A minibinder against an archaeal PemK/MazF family toxin

The starting design is a helical minibinder of 71 residues that rests its second and third helices against an archaeal PemK/MazF family toxin from a type II toxin-antitoxin system. Every structure and binding outcome here is computed, and nothing has been measured.

Target sequence: MADEPAFERGHVIWHDGLFKTTARPWFVLSDDGHPFHGEEYLVAGVTTTQRPDAIELSETGWVVGGLPEPSYVSPWFVTTLKHADIDQGIGMVTDDLSATVCETVRTYLS

Starting design: SEVEEVLELLERVEKLYPKDKKVKLAASIIRNIIEEQRNGKGIGKKQGVEVFKRQLARAKKALKEYLEAAQ

Co-folded model of the target and the binder:
Amino acid sequence: MADEPAFERGHVIWHDGLFKTTARPWFVLSDDGHPFHGEEYLVAGVTTTQRPDAIELSETGWVVGGLPEPSYVSPWFVTTLKHADIDQGIGMVTDDLSATVCETVRTYLS
Amino acid sequence: SEVEEVLELLERVEKLYPKDKKVKLAASIIRNIIEEQRNGKGIGKKQGVEVFKRQLARAKKALKEYLEAAQ
Repeated sequence: MADEPAFERGHVIWHDGLFKTTARPWFVLSDDGHPFHGEEYLVAGVTTTQRPDAIELSETGWVVGGLPEPSYVSPWFVTTLKHADIDQGIGMVTDDLSATVCETVRTYLS
Repeated sequence: SEVEEVLELLERVEKLYPKDKKVKLAASIIRNIIEEQRNGKGIGKKQGVEVFKRQLARAKKALKEYLEAAQ
């Protein structure tokens, strides 16, 4: 873990239970512009529940990896995760999908 | 096999791009997918075959693009 490269914007990673005992995927929003990049990341939650305004991680949106069920980014569900708490990388999405996710998060902040 | 072909492509890409962070992260993801399939993690081993095949095809396409960019 400590010798692995930092995760980048557009990666989907696995972390056990932020609010519950069940694990969930998270979408990495931040990049090397984060003051603690490599140690901490801004992330948005991923779920299998389709809700209004959630962003689908479509079949064509994955570059590498993926999730076994149709999955959606909740751009309102943002938190910080420490690198040490990330269990593994699940996949990487296209730059276009990353831009859509990040732009949607930004609209909730301004 | 398809798995062996993907792993061979991955090793070739890693040799061409030993310091590339995107390649390192992609390699970790690809190996995890293959290892999880081999170890049968979770209950959906057989029902995960189509998901695995799609992820493997994705990996193969991505790796071929890295190799093509190096020419």

On binder helix 2, K21, K24 and L25 gather around target P5, with L25 also reaching target F7 and H11. Binder I29 lies across the target's G89 to M92 strand, I30 meets target V64, and N32 and E36 hydrogen-bond to target Q88. Helix 3 sets binder V51, R54, Q55 and R58 against target E59 and the loop from W62 to P68. This design is the first running best.

R58N replaces a helix 3 arginine that forms a salt bridge with target E59, hydrogen-bonds to the target backbone at E59 and G65, and leans on target W62 and V63. Under R58N, the predicted interface becomes much weaker, and the edit is dropped. Asparagine only grazes those residues, probably because it lacks both the reach and the positive charge.

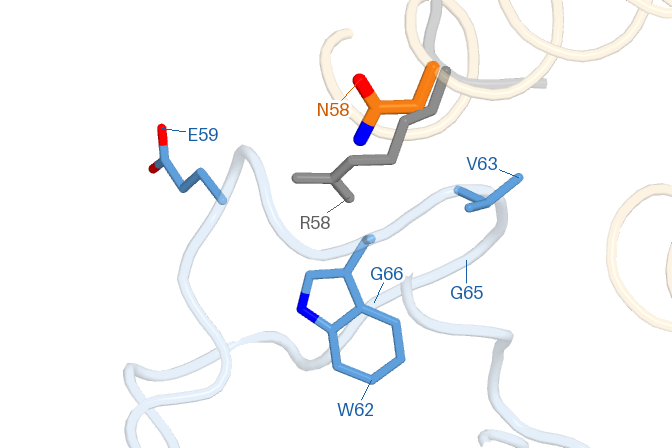
Close-up of R58N, with the old side chain gray, the new one orange, and target E59, W62, V63, G65 and G66 blue. Only one of the repeated predictions is pictured each time, with dashes for its possible hydrogen bonds; a bond that most other predictions lack is treated as absent in the text.

K22R changes a helix 2 lysine that just brushes target M92. Per the model, it probably leaves recognition of the target intact, and the running best stands. Arginine finds a salt bridge with target E8, but such pairs often earn little when water competes for both charges.

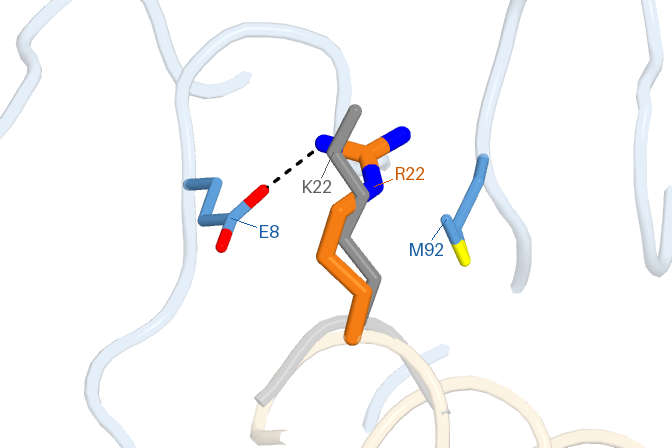
Close-up of K22R with target E8 and M92.

R58S puts serine in place of the arginine spanning target E59, W62, V63 and G65. Here the edit sharply lowers predicted binding and is discarded. The binder can no longer be placed reliably on the target, so there are no contacts to read; presumably serine is too short to do the arginine's work.

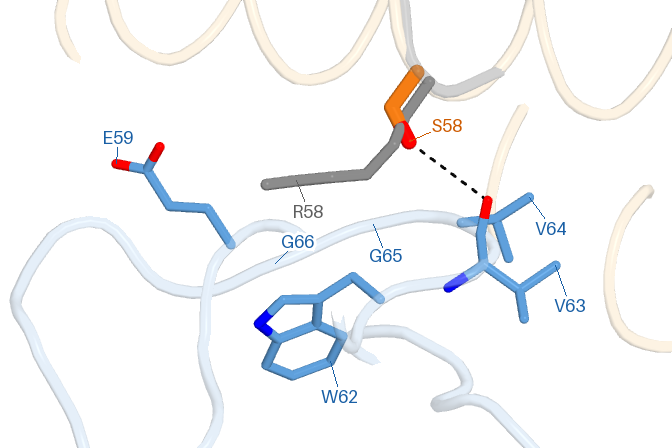
Close-up of R58S with target E59 and W62 to G66.

I29Y alters the helix 2 residue lying against target V64 and the G89 to M92 strand. Once I29Y is in the sequence, affinity is predicted to be higher, and this design becomes the running best. Tyrosine keeps those contacts, extends to target F7 and H11, and hydrogen-bonds to H11. Elsewhere, binder N32 gains a hydrogen bond to the target G89 backbone, and binder I43 settles against target W14 and Q88. The ring likely covers a surface that isoleucine only partly fills.

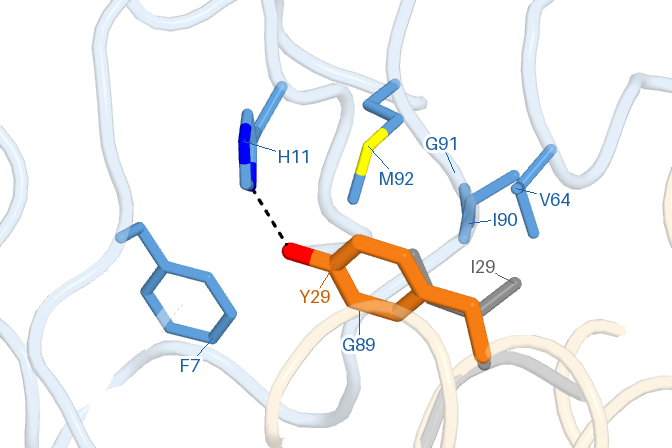
Close-up of I29Y with target F7, H11, V64 and G89 to M92.

I43V trims a binder loop residue that now touches target W14, Q88 and I90. Under I43V, the modelled interface is neither stronger nor weaker, so isoleucine stays. Valine holds only W14, which suggests that the other contacts contribute little.

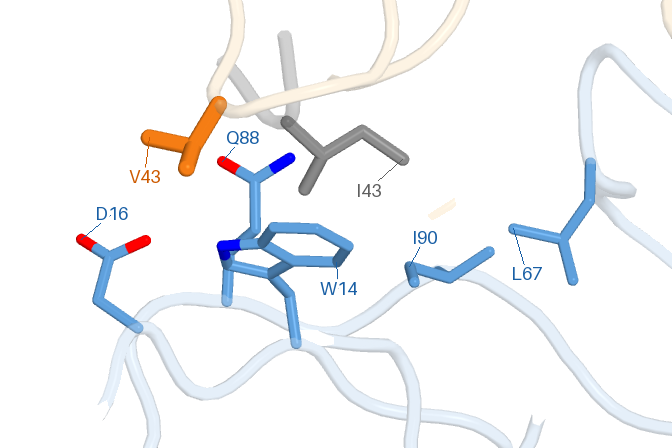
Close-up of I43V with target W14, D16, L67, Q88 and I90.

E68A removes a helix 3 glutamate that makes no lasting contact with the target. The model suggests that recognition is unaffected, and the edit is not kept. Alanine makes no lasting contact either, as expected for a position outside the interface.

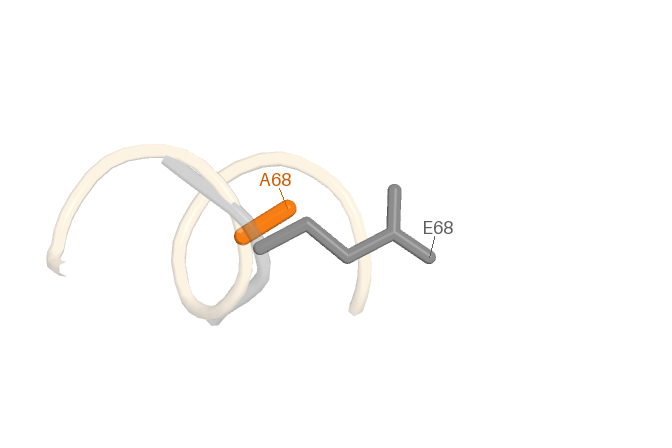
Close-up of E68A, with no target residue near enough to draw.

E36N changes a helix 2 glutamate that bonds to target Q88 in the starting design but has no stable partner in the running best. Here E36N raises predicted binding, and the running best becomes I29Y+E36N. Asparagine restores the hydrogen bond to Q88, and binder K45 picks up a salt bridge with target E69. A shorter, neutral amide that can both donate and accept hydrogen bonds plausibly suits the glutamine better.

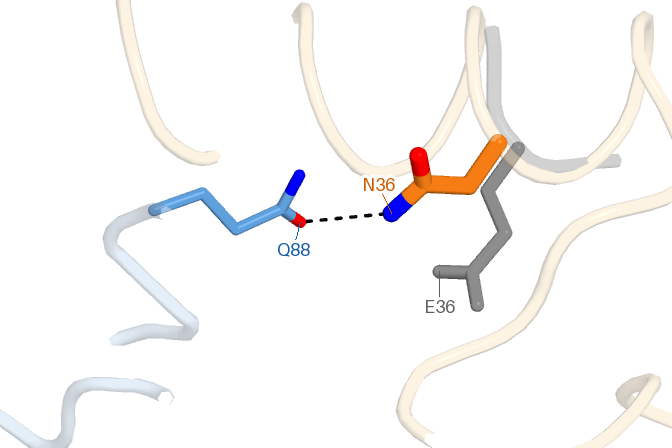
Close-up of E36N with target Q88.

N36S shortens that same asparagine, the partner of target Q88. With serine in the sequence, computed affinity is lower, so asparagine remains. Serine forms no persistent contact; its hydroxyl can hydrogen-bond, but probably falls short of the glutamine.

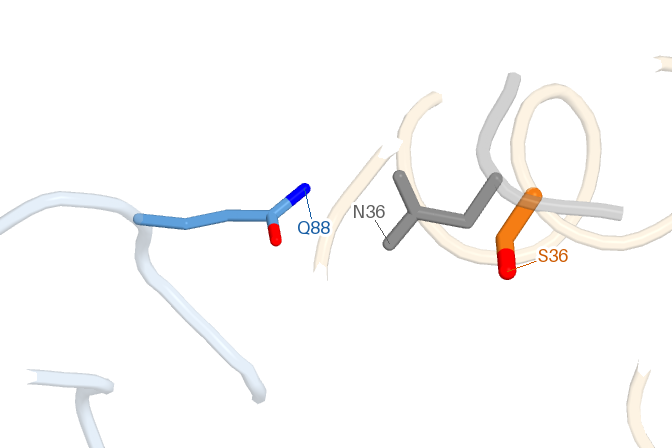
Close-up of N36S with target Q88.

L25E puts a charge on helix 2 where leucine sits against target P5, F7 and H11. Under L25E, the interface is predicted to become far weaker, and leucine is retained. Glutamate hydrogen-bonds to H11 and touches target M92, but leaves P5 and F7. Its neighbours shift too: binder K22 gains a salt bridge with target D95, while binder K24, Y29 and N32 lose their packing against target P5, F7 and Q88, respectively. The new polar contacts apparently cannot pay for putting a carboxylate on a largely nonpolar patch.

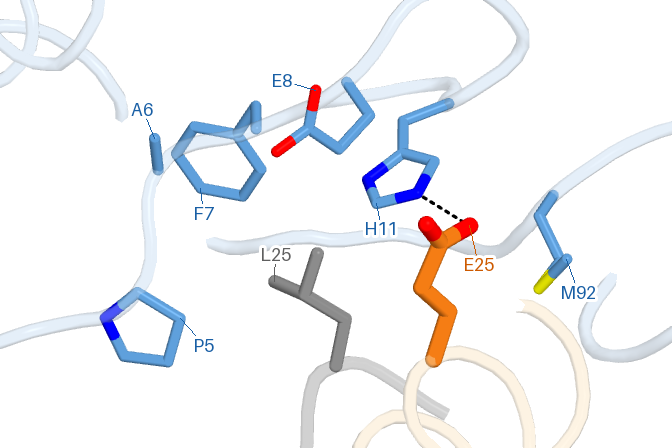
Close-up of L25E with target P5 to E8, H11 and M92.

Y29F takes the hydroxyl off the tyrosine that covers target F7, H11 and G89 to M92 and hydrogen-bonds to H11. Per the model, recognition probably stays as it is, and the running best keeps tyrosine. Phenylalanine covers the same residues without the hydrogen bond, so the earlier gain at this position likely comes mainly from the ring.

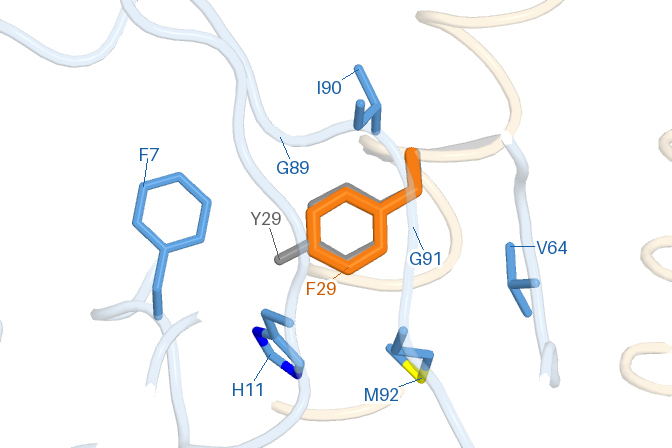
Close-up of Y29F with target F7, H11, V64 and G89 to M92.

I30L swaps the helix 2 isoleucine touching target V64 for its isomer. Here the swap greatly lowers predicted binding and is rejected. No trustworthy arrangement of the complex emerges, so contacts cannot explain the loss. Since size and hydrophobicity hardly change, the position of the side chain's branch may be what matters.

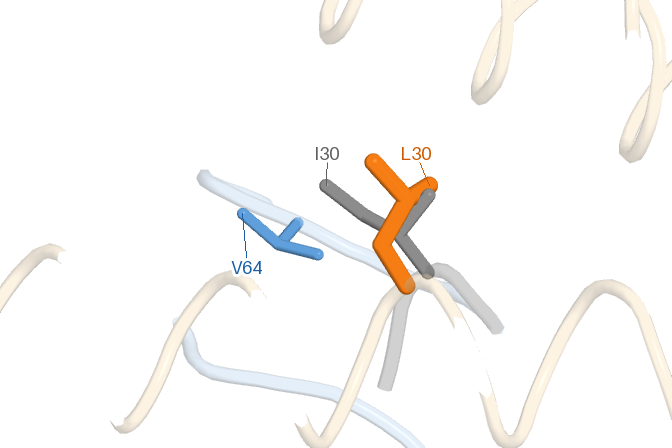
Close-up of I30L with target V64.

Q55Y replaces a helix 3 glutamine that lies along target G65 and G66 and hydrogen-bonds to the G66 backbone. Once Q55Y is in place, expected affinity is lower, and glutamine stays. Tyrosine preserves those contacts and adds a bond to the target L67 backbone, but binder K45 loses its salt bridge with target E69, and binder R58 comes away from target V63 and V64. The bulky ring may disturb the surrounding fit by more than its extra bond is worth.

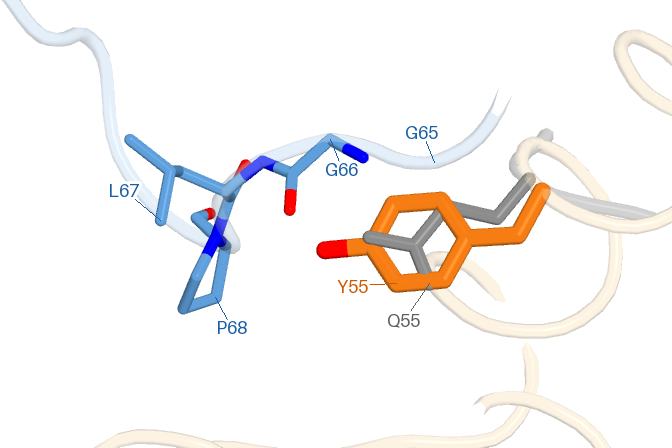
Close-up of Q55Y with target G65 to P68.

R54L removes the other helix 3 arginine that pairs with target E59. Under R54L, the computed interface is about as strong as before, and the edit is not carried forward. Leucine still rests against E59, although binder R58 also loses its salt bridge there and its contact with target V63 and V64. Charge pairing with E59 therefore seems dispensable, or else the new nonpolar contact makes up for it.

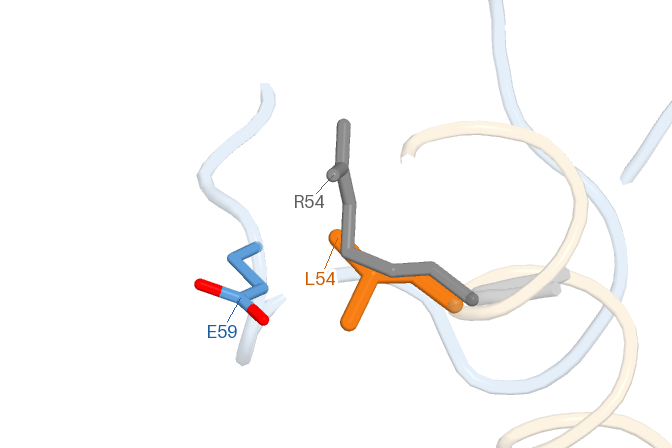
Close-up of R54L with target E59.

I30V shortens the isoleucine beside target V64. By the model's account, recognition is probably preserved, and the running best is unchanged. Valine only skims V64, so close contact there seems unnecessary. Valine and isoleucine both branch at the beta carbon and leucine does not, which supports the idea that shape governs this position.

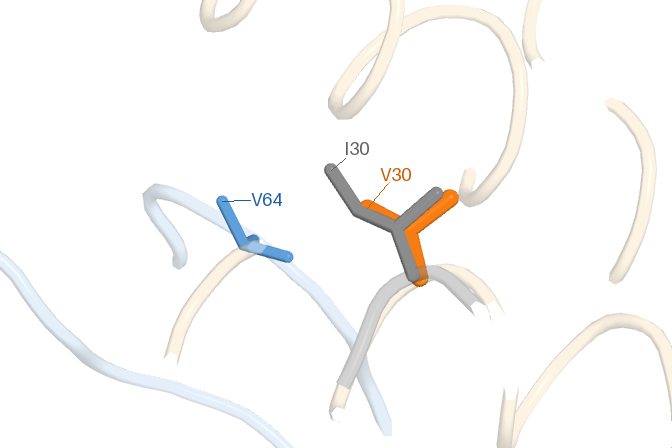
Close-up of I30V with target V64.

R58K substitutes lysine for the arginine that pairs with target E59, bonds to the E59 and G65 backbone, and contacts target W62 to V64. Here R58K lowers modelled binding by a wide margin, and arginine stays. Lysine touches E59 and keeps that backbone bond, but loses the salt bridge and the hold on the loop. Positive charge alone appears insufficient; arginine's flat guanidinium group can probably bridge separate backbone carbonyls in a way that lysine's amine cannot.

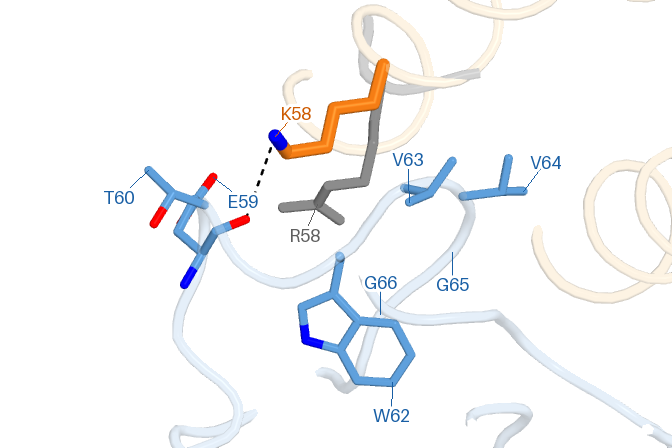
Close-up of R58K with target E59, T60 and W62 to G66.

K21I changes a helix 2 lysine that leans on target P5. With K21I in the sequence, predicted affinity is essentially unchanged, and lysine is kept. Isoleucine scarcely reaches P5, and the salt bridge from binder K45 to target E69 disappears, implying that neither contact carries much weight.

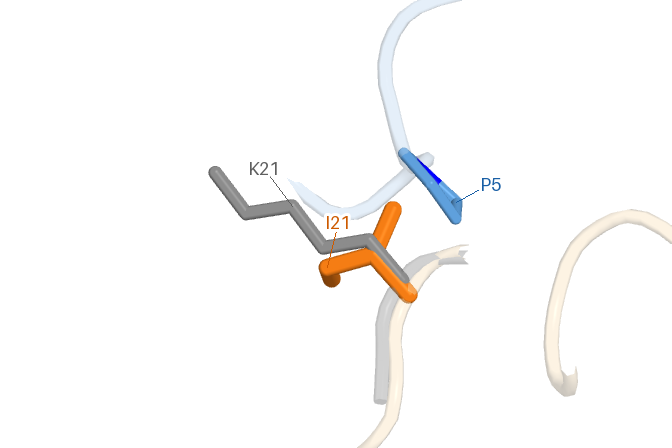
Close-up of K21I with target P5.

A62L enlarges a helix 3 alanine that makes only glancing contact with target V63 and V64. Under A62L, the predicted interface becomes stronger, and this design is the new running best. Leucine nestles against both valines, while binder R58 gives them up but keeps its polar bonds. A larger nonpolar side chain likely covers this hydrophobic stretch of loop more effectively.

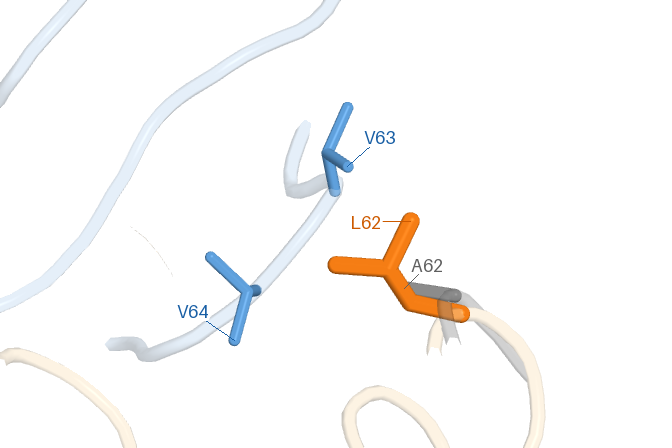
Close-up of A62L with target V63 and V64.

The best design overall is I29Y+E36N+A62L, which has a confidently modelled interface and is predicted to bind far better than the starting design.

Final design: SEVEEVLELLERVEKLYPKDKKVKLAASYIRNIIENQRNGKGIGKKQGVEVFKRQLARAKKLLKEYLEAAQ

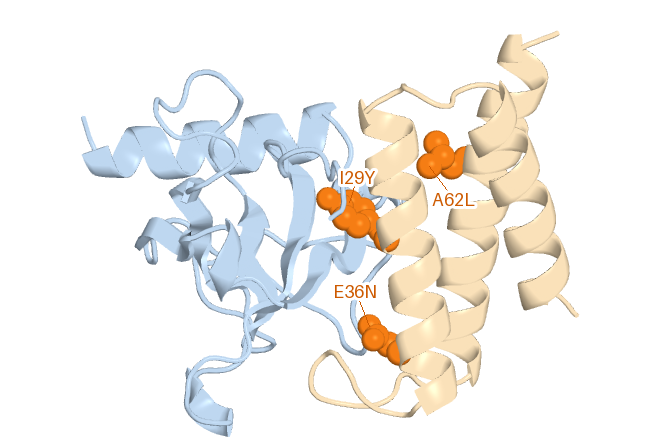
The whole final complex, with the target pale blue, the binder pale orange, and the side chains changed by I29Y+E36N+A62L as orange spheres.

Against this target, the predictions favor a binder that covers nonpolar surface while hydrogen-bonding to exposed backbone. On helix 2, that means leucine at 25 by target P5 and H11, an aromatic ring at 29 over target F7, H11 and the G89 to M92 strand, a beta-branched residue at 30, and asparagine at 36 for target Q88. On helix 3, they favor arginine at 58 to link the target backbone at E59 and G65, glutamine at 55 along the target's glycines, and leucine at 62 on target V63 and V64.

They disfavor asparagine, serine or even lysine at binder position 58, glutamate at 25, leucine at 30, serine at 36 and tyrosine at 55. Binder positions 21, 22, 43, 54 and 68 each tolerate the edit tried. An added salt bridge or hydrogen bond does not by itself improve predicted binding; the gains come from side chains whose length and shape appear to match the surface they face.